Designing a nanobody against a bacterial exonuclease domain-containing protein

A site that mixes acidic side chains, nonpolar surface and exposed backbone poses a problem of balance. Covering nonpolar groups is generally favorable, but charges and peptide groups that lose their water need new partners. The target here, a bacterial exonuclease domain-containing protein, presents such a site to a nanobody. Every structure and outcome described is computed, and none comes from a measurement.

Target sequence: MRYTTDIVIIDLEASCPPEDEGDNSIERSSIIEIGAVRLDRRSLAEVGSFSELVRPEDYPIVPFITGITGITPDMVRDKDTFDQVGGRFLEWYGPRNKAIIAAFGAYYDIPLLRKECARYGLDFRGSIAGGAFDIRAVATVWLAANDHRTSGLTLGSILDKMGIGDRFTAHRAVEDARAAAAVLQMHHLGHALD

Starting nanobody: EVQLVESGGGLVQPGGSLTLSCAASGFTFSDSDLAWYRQAPGKKRELVAGVFLKSNNLYMDSVKGRFTISRDNAKNSVYLQMNSLRAEDTAVYYCAASQYKIGRRFYWGQGTLVTVSS

Backbone model:
Amino acid sequence: MRYTTDIVIIDLEASCPPEDEGDNSIERSSIIEIGAVRLDRRSLAEVGSFSELVRPEDYPIVPFITGITGITPDMVRDKDTFDQVGGRFLEWYGPRNKAIIAAFGAYYDIPLLRKECARYGLDFRGSIAGGAFDIRAVATVWLAANDHRTSGLTLGSILDKMGIGDRFTAHRAVEDARAAAAVLQMHHLGHALD
Amino acid sequence: EVQLVESGGGLVQPGGSLTLSCAASGFTFSDSDLAWYRQAPGKKRELVAGVFLKSNNLYMDSVKGRFTISRDNAKNSVYLQMNSLRAEDTAVYYCAASQYKIGRRFYWGQGTLVTVSS
Repeated sequence: MRYTTDIVIIDLEASCPPEDEGDNSIERSSIIEIGAVRLDRRSLAEVGSFSELVRPEDYPIVPFITGITGITPDMVRDKDTFDQVGGRFLEWYGPRNKAIIAAFGAYYDIPLLRKECARYGLDFRGSIAGGAFDIRAVATVWLAANDHRTSGLTLGSILDKMGIGDRFTAHRAVEDARAAAAVLQMHHLGHALD
Repeated sequence: EVQLVESGGGLVQPGGSLTLSCAASGFTFSDSDLAWYRQAPGKKRELVAGVFLKSNNLYMDSVKGRFTISRDNAKNSVYLQMNSLRAEDTAVYYCAASQYKIGRRFYWGQGTLVTVSS
């Protein structure tokens, strides 16, 4: 199988108000890290990566967010805001039709990225098409083909079933993006990653 | 339906110990980050301790060395061992959970009261 374009897998970390029970609003989130890997459309080899922390302007990093992301307020204090980091990401991503964007659970990360780009007047649509490629769907296909349960699984548990869970001790968003990329690579190559 | 049910609160003398428990149901416990918060009268709810999928345990400074958070995935439970209790530790203690990559949904228990007094 050959893809029409390269595939960019992203992972985002965000801060949000922790006191808002049941609230997973994209509108009340600030991106604090962008991680991404680019896979070659033919080989699916990683041919590029992006990894930057972002200083949030609306929702500061509270201790629980540090716990779930590993990102402290000190780590982002001297970093650029999203207007600059988001701009560099879109430049790295490239023009529309050179890549398709993907994520594990794309229904969260892609709308969040779009919302932050819109807030800062960045040209999201100049780079990223209206659709997204969800790695969770690829994982579902792989699990079914290998006689595993297809529901109630996280990226970590899926990687464990693929026999590569120990390779991805996720610490930064780019490593989570690389882990999600491994799901796609394993599905196409039929082998565990060395 | 998501439920977090705290237990183990009560009255204890300064220097004493308590173990708080939180039983969880209605979500994938092993894929969640877990925490204990507390709220004293007239104060904001604050993080006491957390146990996380991607990070080391986290403790607020005033409880480091005295409190220990732990989780038992087989029992869908999270615990807070509280030793060397002080009057300042008097609060309602809440269990909280956040699920990894299912959106940033926070779940809260009803709370359990801990009173440290002579």

Residues are numbered sequentially along each chain, without an antibody numbering scheme. Each mutant is made from, and compared with, the best design so far, called the parent.

The first mutant carries Tyr100→Arg/Ile102→Val in the binder's CDR3 loop, and predicted binding is essentially unchanged. Tyr100 hydrogen-bonds to target Asp176, whereas arginine forms salt bridges with target Asp11 and Glu13 and bonds to the Leu12 backbone. Valine gives up a glancing contact with target Tyr107. The new charge pairs may only repay what is lost, and neither edit is kept.

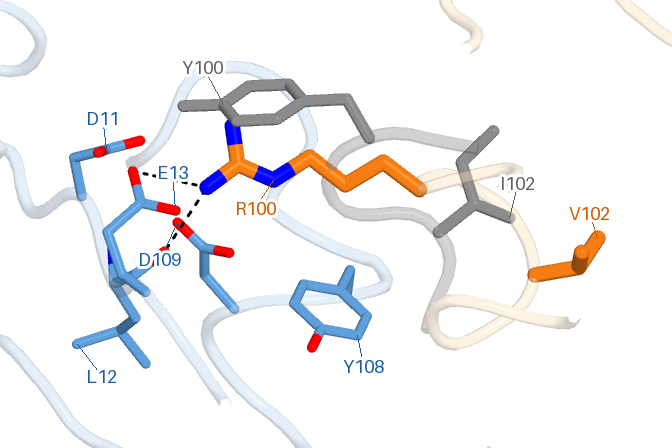
Tyr100→Arg/Ile102→Val near target Asp11, Leu12 and Glu13, with the parent overlaid on the new pose, old side chains gray, new ones orange and target residues blue. Only one of the repeated predictions is pictured each time, with dashes for its possible hydrogen bonds; some don't hold up in repeat predictions, and the text doesn't count them.

Ser98→Phe, also in CDR3, leaves predicted binding about the same. Serine lies against target Phe64, while the ring rests on target Ile68. Binder Tyr100 gains a hydrogen bond to target Glu13, but binder Ala35 and Leu47 lose contact with target Phe64 and Pro63, respectively. The changes appear to cancel, and the parent stands.

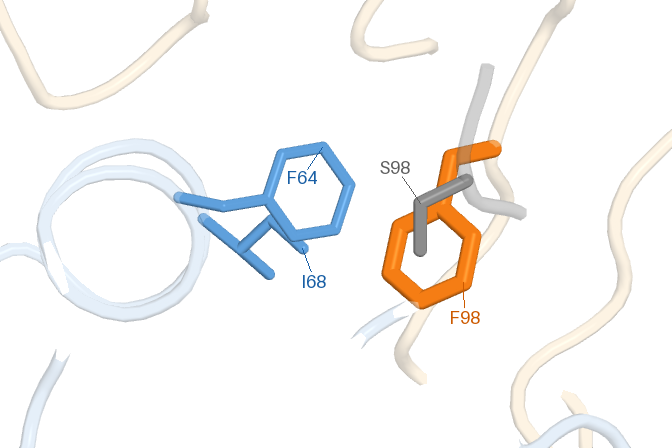
Ser98→Phe beside target Phe64 and Ile68.

With Ser55→Thr in CDR2, predicted binding is improved. Both residues sit against target Gly67 and hydrogen-bond to its backbone, so threonine's branched side chain may steady an existing interaction. Elsewhere, binder Asp31 and Arg104 gain hydrogen bonds to target Thr154 and Asn24, respectively, while binder Phe106 leaves target Pro18. This mutant becomes the parent.

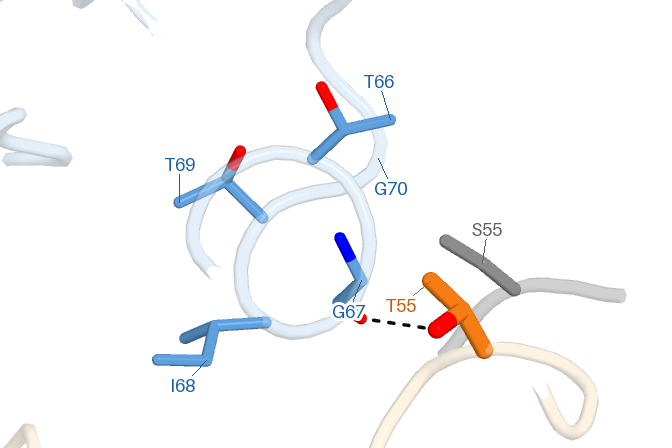
Ser55→Thr beside target residues Thr66 to Gly70.

Phe106→Leu in CDR3 makes little difference to predicted binding. Leucine covers target Phe64 as the ring does, which suggests that this contact needs no aromatic partner. Other interactions rearrange without net benefit, and Phe106 stays.

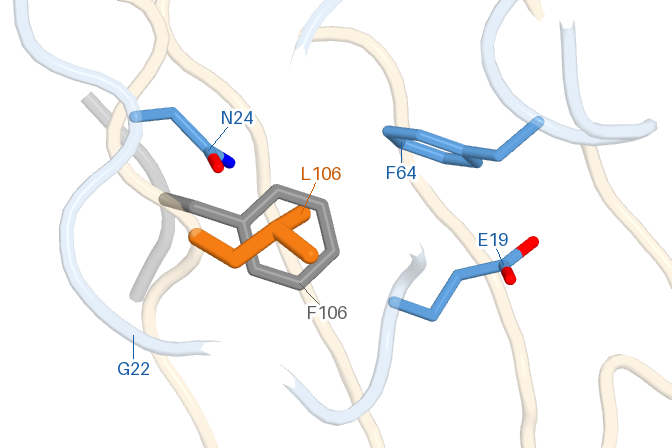
Phe106→Leu among target Glu19, Gly22, Asn24 and Phe64.

The CDR3 edit Lys101→Val reduces predicted binding. Lysine forms salt bridges with target Asp11 and Asp109 and hydrogen-bonds to the target's Leu12 backbone and Tyr107. Valine, short and uncharged, loses all of these and merely grazes target Arg136. Leaving the acids without their partner probably explains the loss, and lysine is retained.

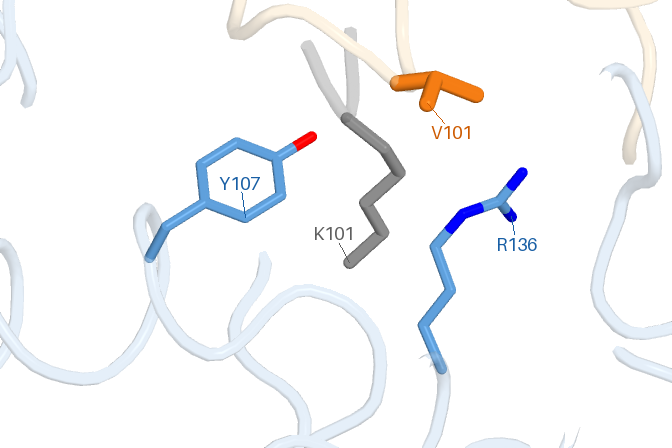
Lys101→Val near target Tyr107 and Arg136, with the parent overlaid on the new pose.

For Thr55→Leu, predicted binding is reduced. Leucine still touches target Gly67 and also reaches target His171, but it has no hydroxyl, and the bond to the Gly67 backbone disappears. The added nonpolar contact seems a poor substitute, so threonine remains.

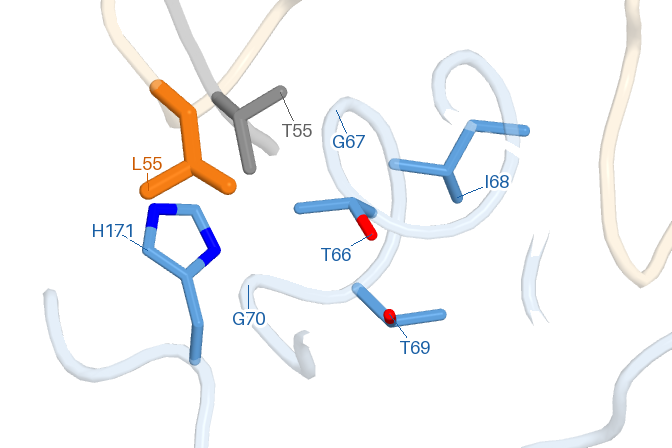
Thr55→Leu near target Gly67 and His171.

Together, the CDR1 edits Asp31→Ile/Ala35→Leu leave predicted binding roughly unchanged. Isoleucine lies along target Gly152, Leu153 and Thr154 but lacks aspartate's bond to the Thr154 backbone. Leucine, although larger than alanine, makes less contact with target Phe64, and binder Asp33 and Phe52 lose their respective contacts with target Ile68 and Phe64. One edit could be masking the other, and neither is carried forward.

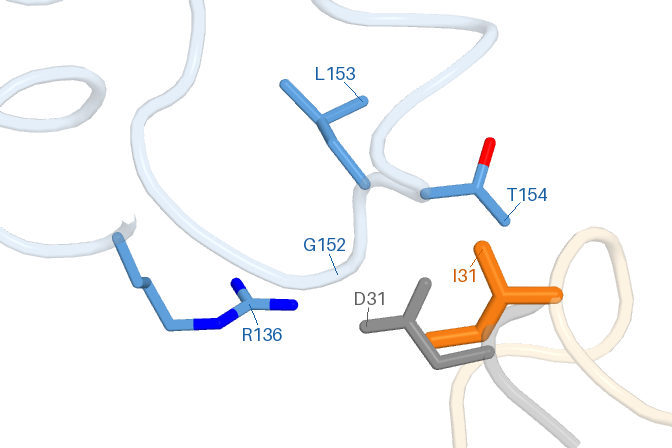
Asp31→Ile beside target Gly152, Leu153 and Thr154.

Thr55→Ala reduces predicted binding. Alanine touches target Gly67 without hydrogen-bonding to it, and the nanobody shifts, losing the bonds from its Asp31 and Tyr100 to the target backbone. Because both a smaller and a larger nonpolar residue fall short, the hydroxyl shared by serine and threonine is probably what matters. Thr55 is kept.

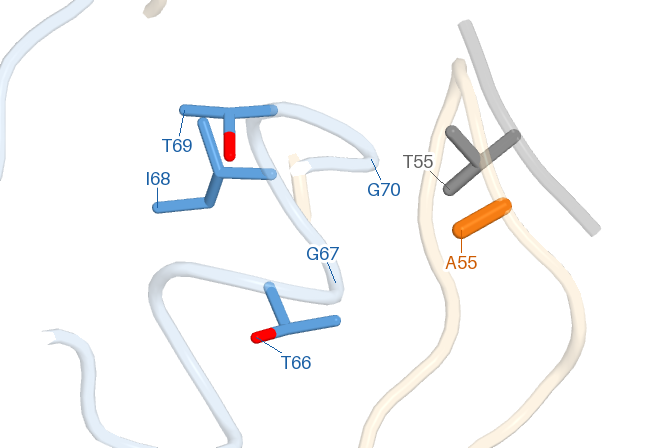
Thr55→Ala beside target residues Thr66 to Gly70.

When CDR2 carries Leu53→Gly, predicted binding is reduced. Leucine only brushes target Thr154, and glycine makes no lasting contact, but the neighbors suffer. Binder Lys54 loses its salt bridges to target Glu13 and Asp176, and binder Thr55 loses its bond to target Gly67. Glycine's flexibility may loosen the loop that positions them, and the edit is dropped.

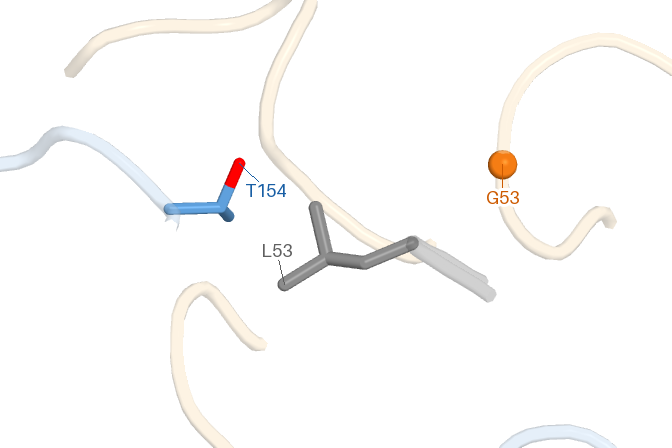
Leu53→Gly near target Thr154.

Asp33→Met in CDR1 greatly reduces predicted binding. Both side chains rest on target Ile68, and binder Lys54 even gains a contact with target Ala170. The contacts do not explain so large a loss, and the parent keeps Asp33.

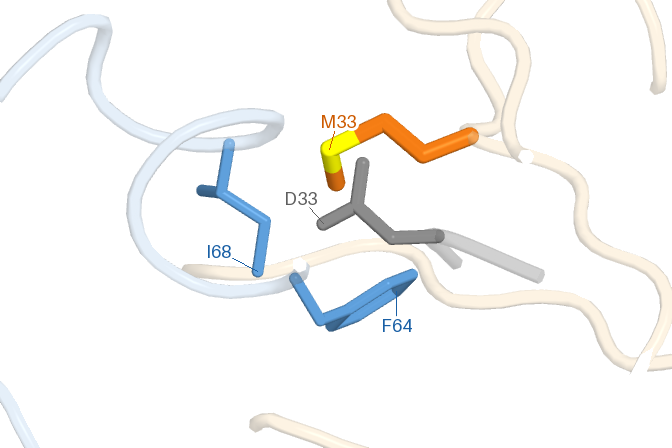
Asp33→Met beside target Phe64 and Ile68.

With Ser98→Tyr, predicted binding stays about level. The ring extends serine's contact with target Phe64 to include Ile68, but binder Arg104 loses its packing against target Asn24 and its hydrogen bond to target Tyr108. Extra coverage may come at a nearby residue's expense, and the edit is not adopted.

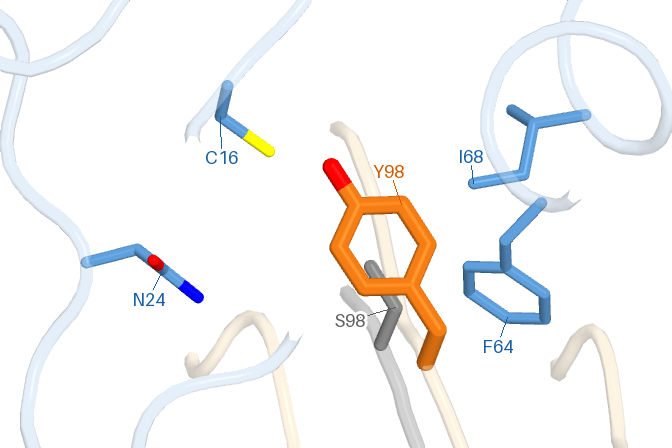
Ser98→Tyr among target Cys16, Asn24, Phe64 and Ile68.

In the Lys54→Leu/Arg104→Val mutant, which alters CDR2 and CDR3, predicted binding is sharply reduced. Leucine trades salt bridges with target Glu13 and Asp176 for contact with target Thr69 and His171. Valine hardly reaches target Asn24, whereas arginine contacts target Ala14, Asn24 and Tyr108. The nanobody also moves on the site. Removing two positive charges near an acidic surface is a plausible cause, though neither edit can be blamed alone. Both are discarded.

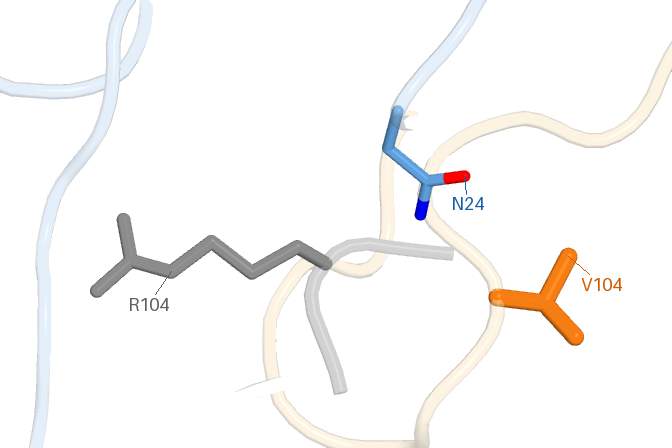
Arg104→Val near target Asn24, with the parent overlaid on the new pose.

Ile102→His has no appreciable effect on predicted binding. Isoleucine skims target Tyr107, and histidine is similarly marginal against target Tyr107 and Arg136. This CDR3 position appears to contribute little, and the parent stands.

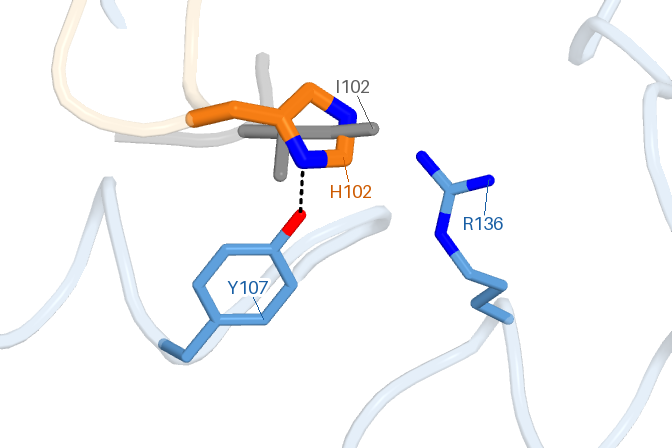
Ile102→His near target Tyr107 and Arg136.

Phe52→Asn/Lys101→Tyr greatly reduces predicted binding. In the parent, the CDR2 residue Phe52 covers target Phe64, Gly67 and Ile68, while Lys101 pairs with target Asp11 and Asp109. The mutant cannot be placed reliably on the target, so its contacts are unknown. It may have lost a nonpolar anchor and a charged one together, and it is set aside.

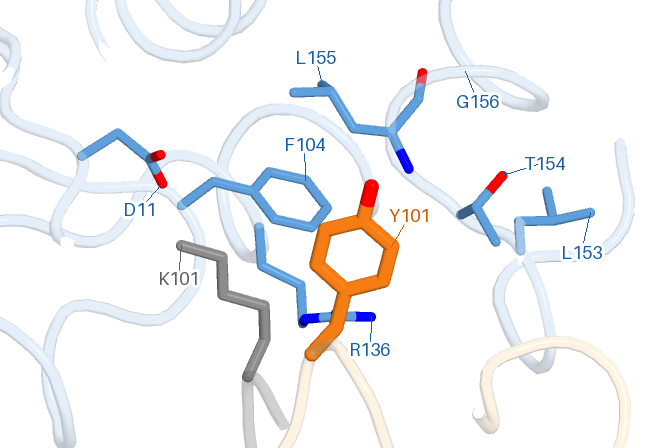
Lys101→Tyr near target Asp11, Arg136 and Thr154, with the mutant overlaid on the parent's pose.

After Arg104→Tyr, predicted binding is much the same. Tyrosine preserves the backbone hydrogen bond to target Asn24 and exchanges contacts with target Ala14 and Tyr108 for one with Ile68. A positive charge therefore seems dispensable here, but the edit offers no advantage and is not kept.

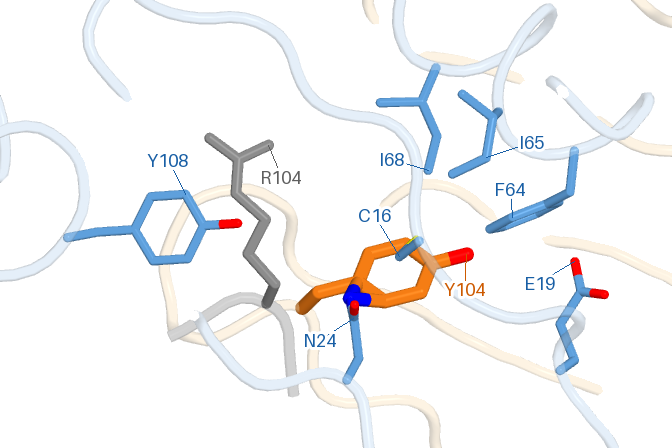
Arg104→Tyr among target Asn24, Ile68 and Tyr108.

Lys54→Ile leaves predicted binding essentially unchanged. Isoleucine lies against target His171 and forfeits the salt bridges to target Glu13 and Asp176. Binder Lys101, however, takes over those acids, giving up target Asp109 and Leu12. This compensation may be why the edit is tolerated. The parent retains Lys54.

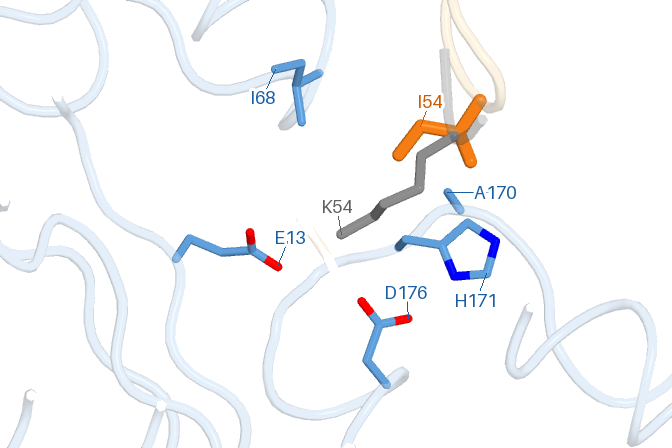
Lys54→Ile near target Glu13, His171 and Asp176.

Arg104→Asn improves predicted binding. Of arginine's contacts, asparagine keeps only the packing against target Tyr108, so its own interactions do not explain the gain. Elsewhere, binder Asp31 gains a hydrogen bond to target Ser157, binder Phe106 meets target Gly22, and binder Trp108 moves from target Glu19 to Glu21. A compact polar residue may let the surrounding interface settle better. This mutant becomes the parent.

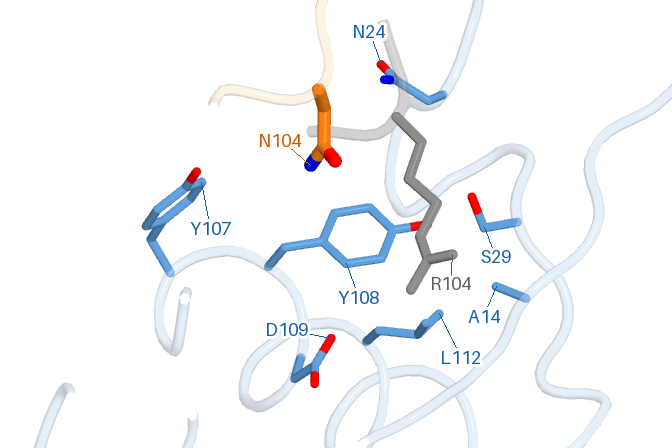
Arg104→Asn among target Asn24, Ser29 and Tyr108.

With Asp31→Thr/Ser98→Phe, predicted binding is improved. Threonine gives up aspartate's hydrogen bonds to target Thr154 and Ser157 but fits along target Gly152, Leu153 and Thr154. Phenylalanine spans target Asn24, Phe64 and Ile68, where serine reaches only Phe64. Binder Ser30 also gains a bond to the target's Gly152 backbone, and binder Asn104 bonds to target Ser29 and Tyr108. Ser98→Phe alone is neutral in the starting design, so the gain could come from Thr31, from the ring's new surroundings, or from both. The two edits are kept.

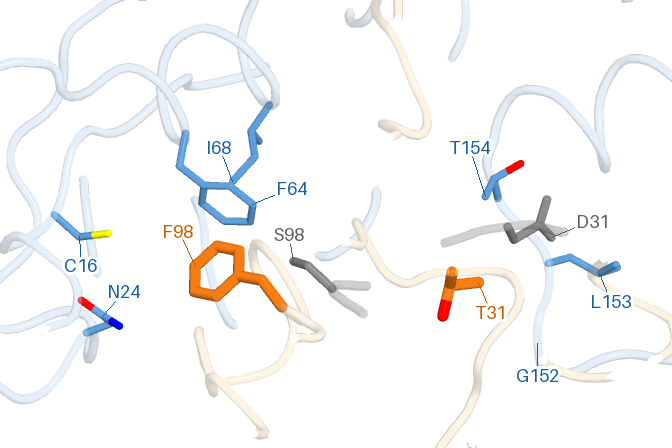
Asp31→Thr/Ser98→Phe with target Asn24, Phe64, Ile68 and Gly152 to Thr154.

The best design overall carries Asp31→Thr/Ser55→Thr/Ser98→Phe/Arg104→Asn. Its predicted binding is greatly improved over the start, and its interface is modelled with confidence.

Final nanobody: EVQLVESGGGLVQPGGSLTLSCAASGFTFSTSDLAWYRQAPGKKRELVAGVFLKTNNLYMDSVKGRFTISRDNAKNSVYLQMNSLRAEDTAVYYCAAFQYKIGNRFYWGQGTLVTVSS

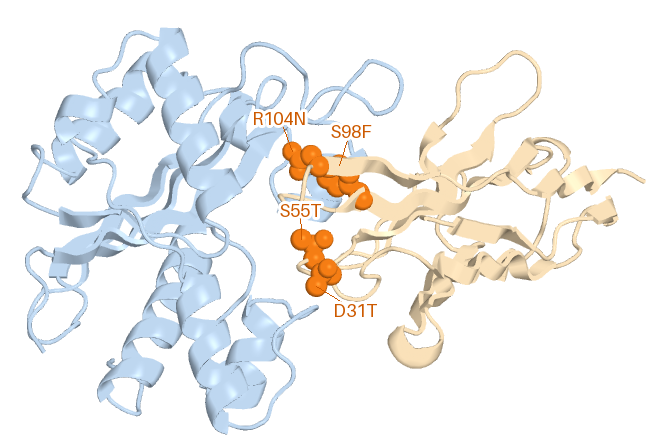
The whole final complex, with the target pale blue, the binder pale orange and side chains that differ from the start as orange spheres.

Against this target, the predictions favor positive charge directed at the acidic cluster of Asp11, Glu13, Asp109 and Asp176. Binder Lys101 appears central to this, while binder Lys54 can give way to isoleucine when Lys101 covers its partners. The target's nonpolar Pro63, Phe64 and Ile68 are met by binder Leu47, Phe52, Phe98 and Phe106, with leucine also tolerated at 106. Binder position 55 favors a small hydroxyl-bearing residue, preferably threonine, for the target's Gly67 backbone. Asparagine is the best residue tried at binder position 104, and Thr31 is favored in combination with Phe98.

In the binder, the predictions argue against nonpolar residues at 55, valine at 101, glycine at 53 and methionine at 33. They also disfavor making 54 and 104 nonpolar together, or replacing Phe52 along with Lys101. Even a residue with little direct contact deserves care, since it may hold its neighbors where the target can meet them.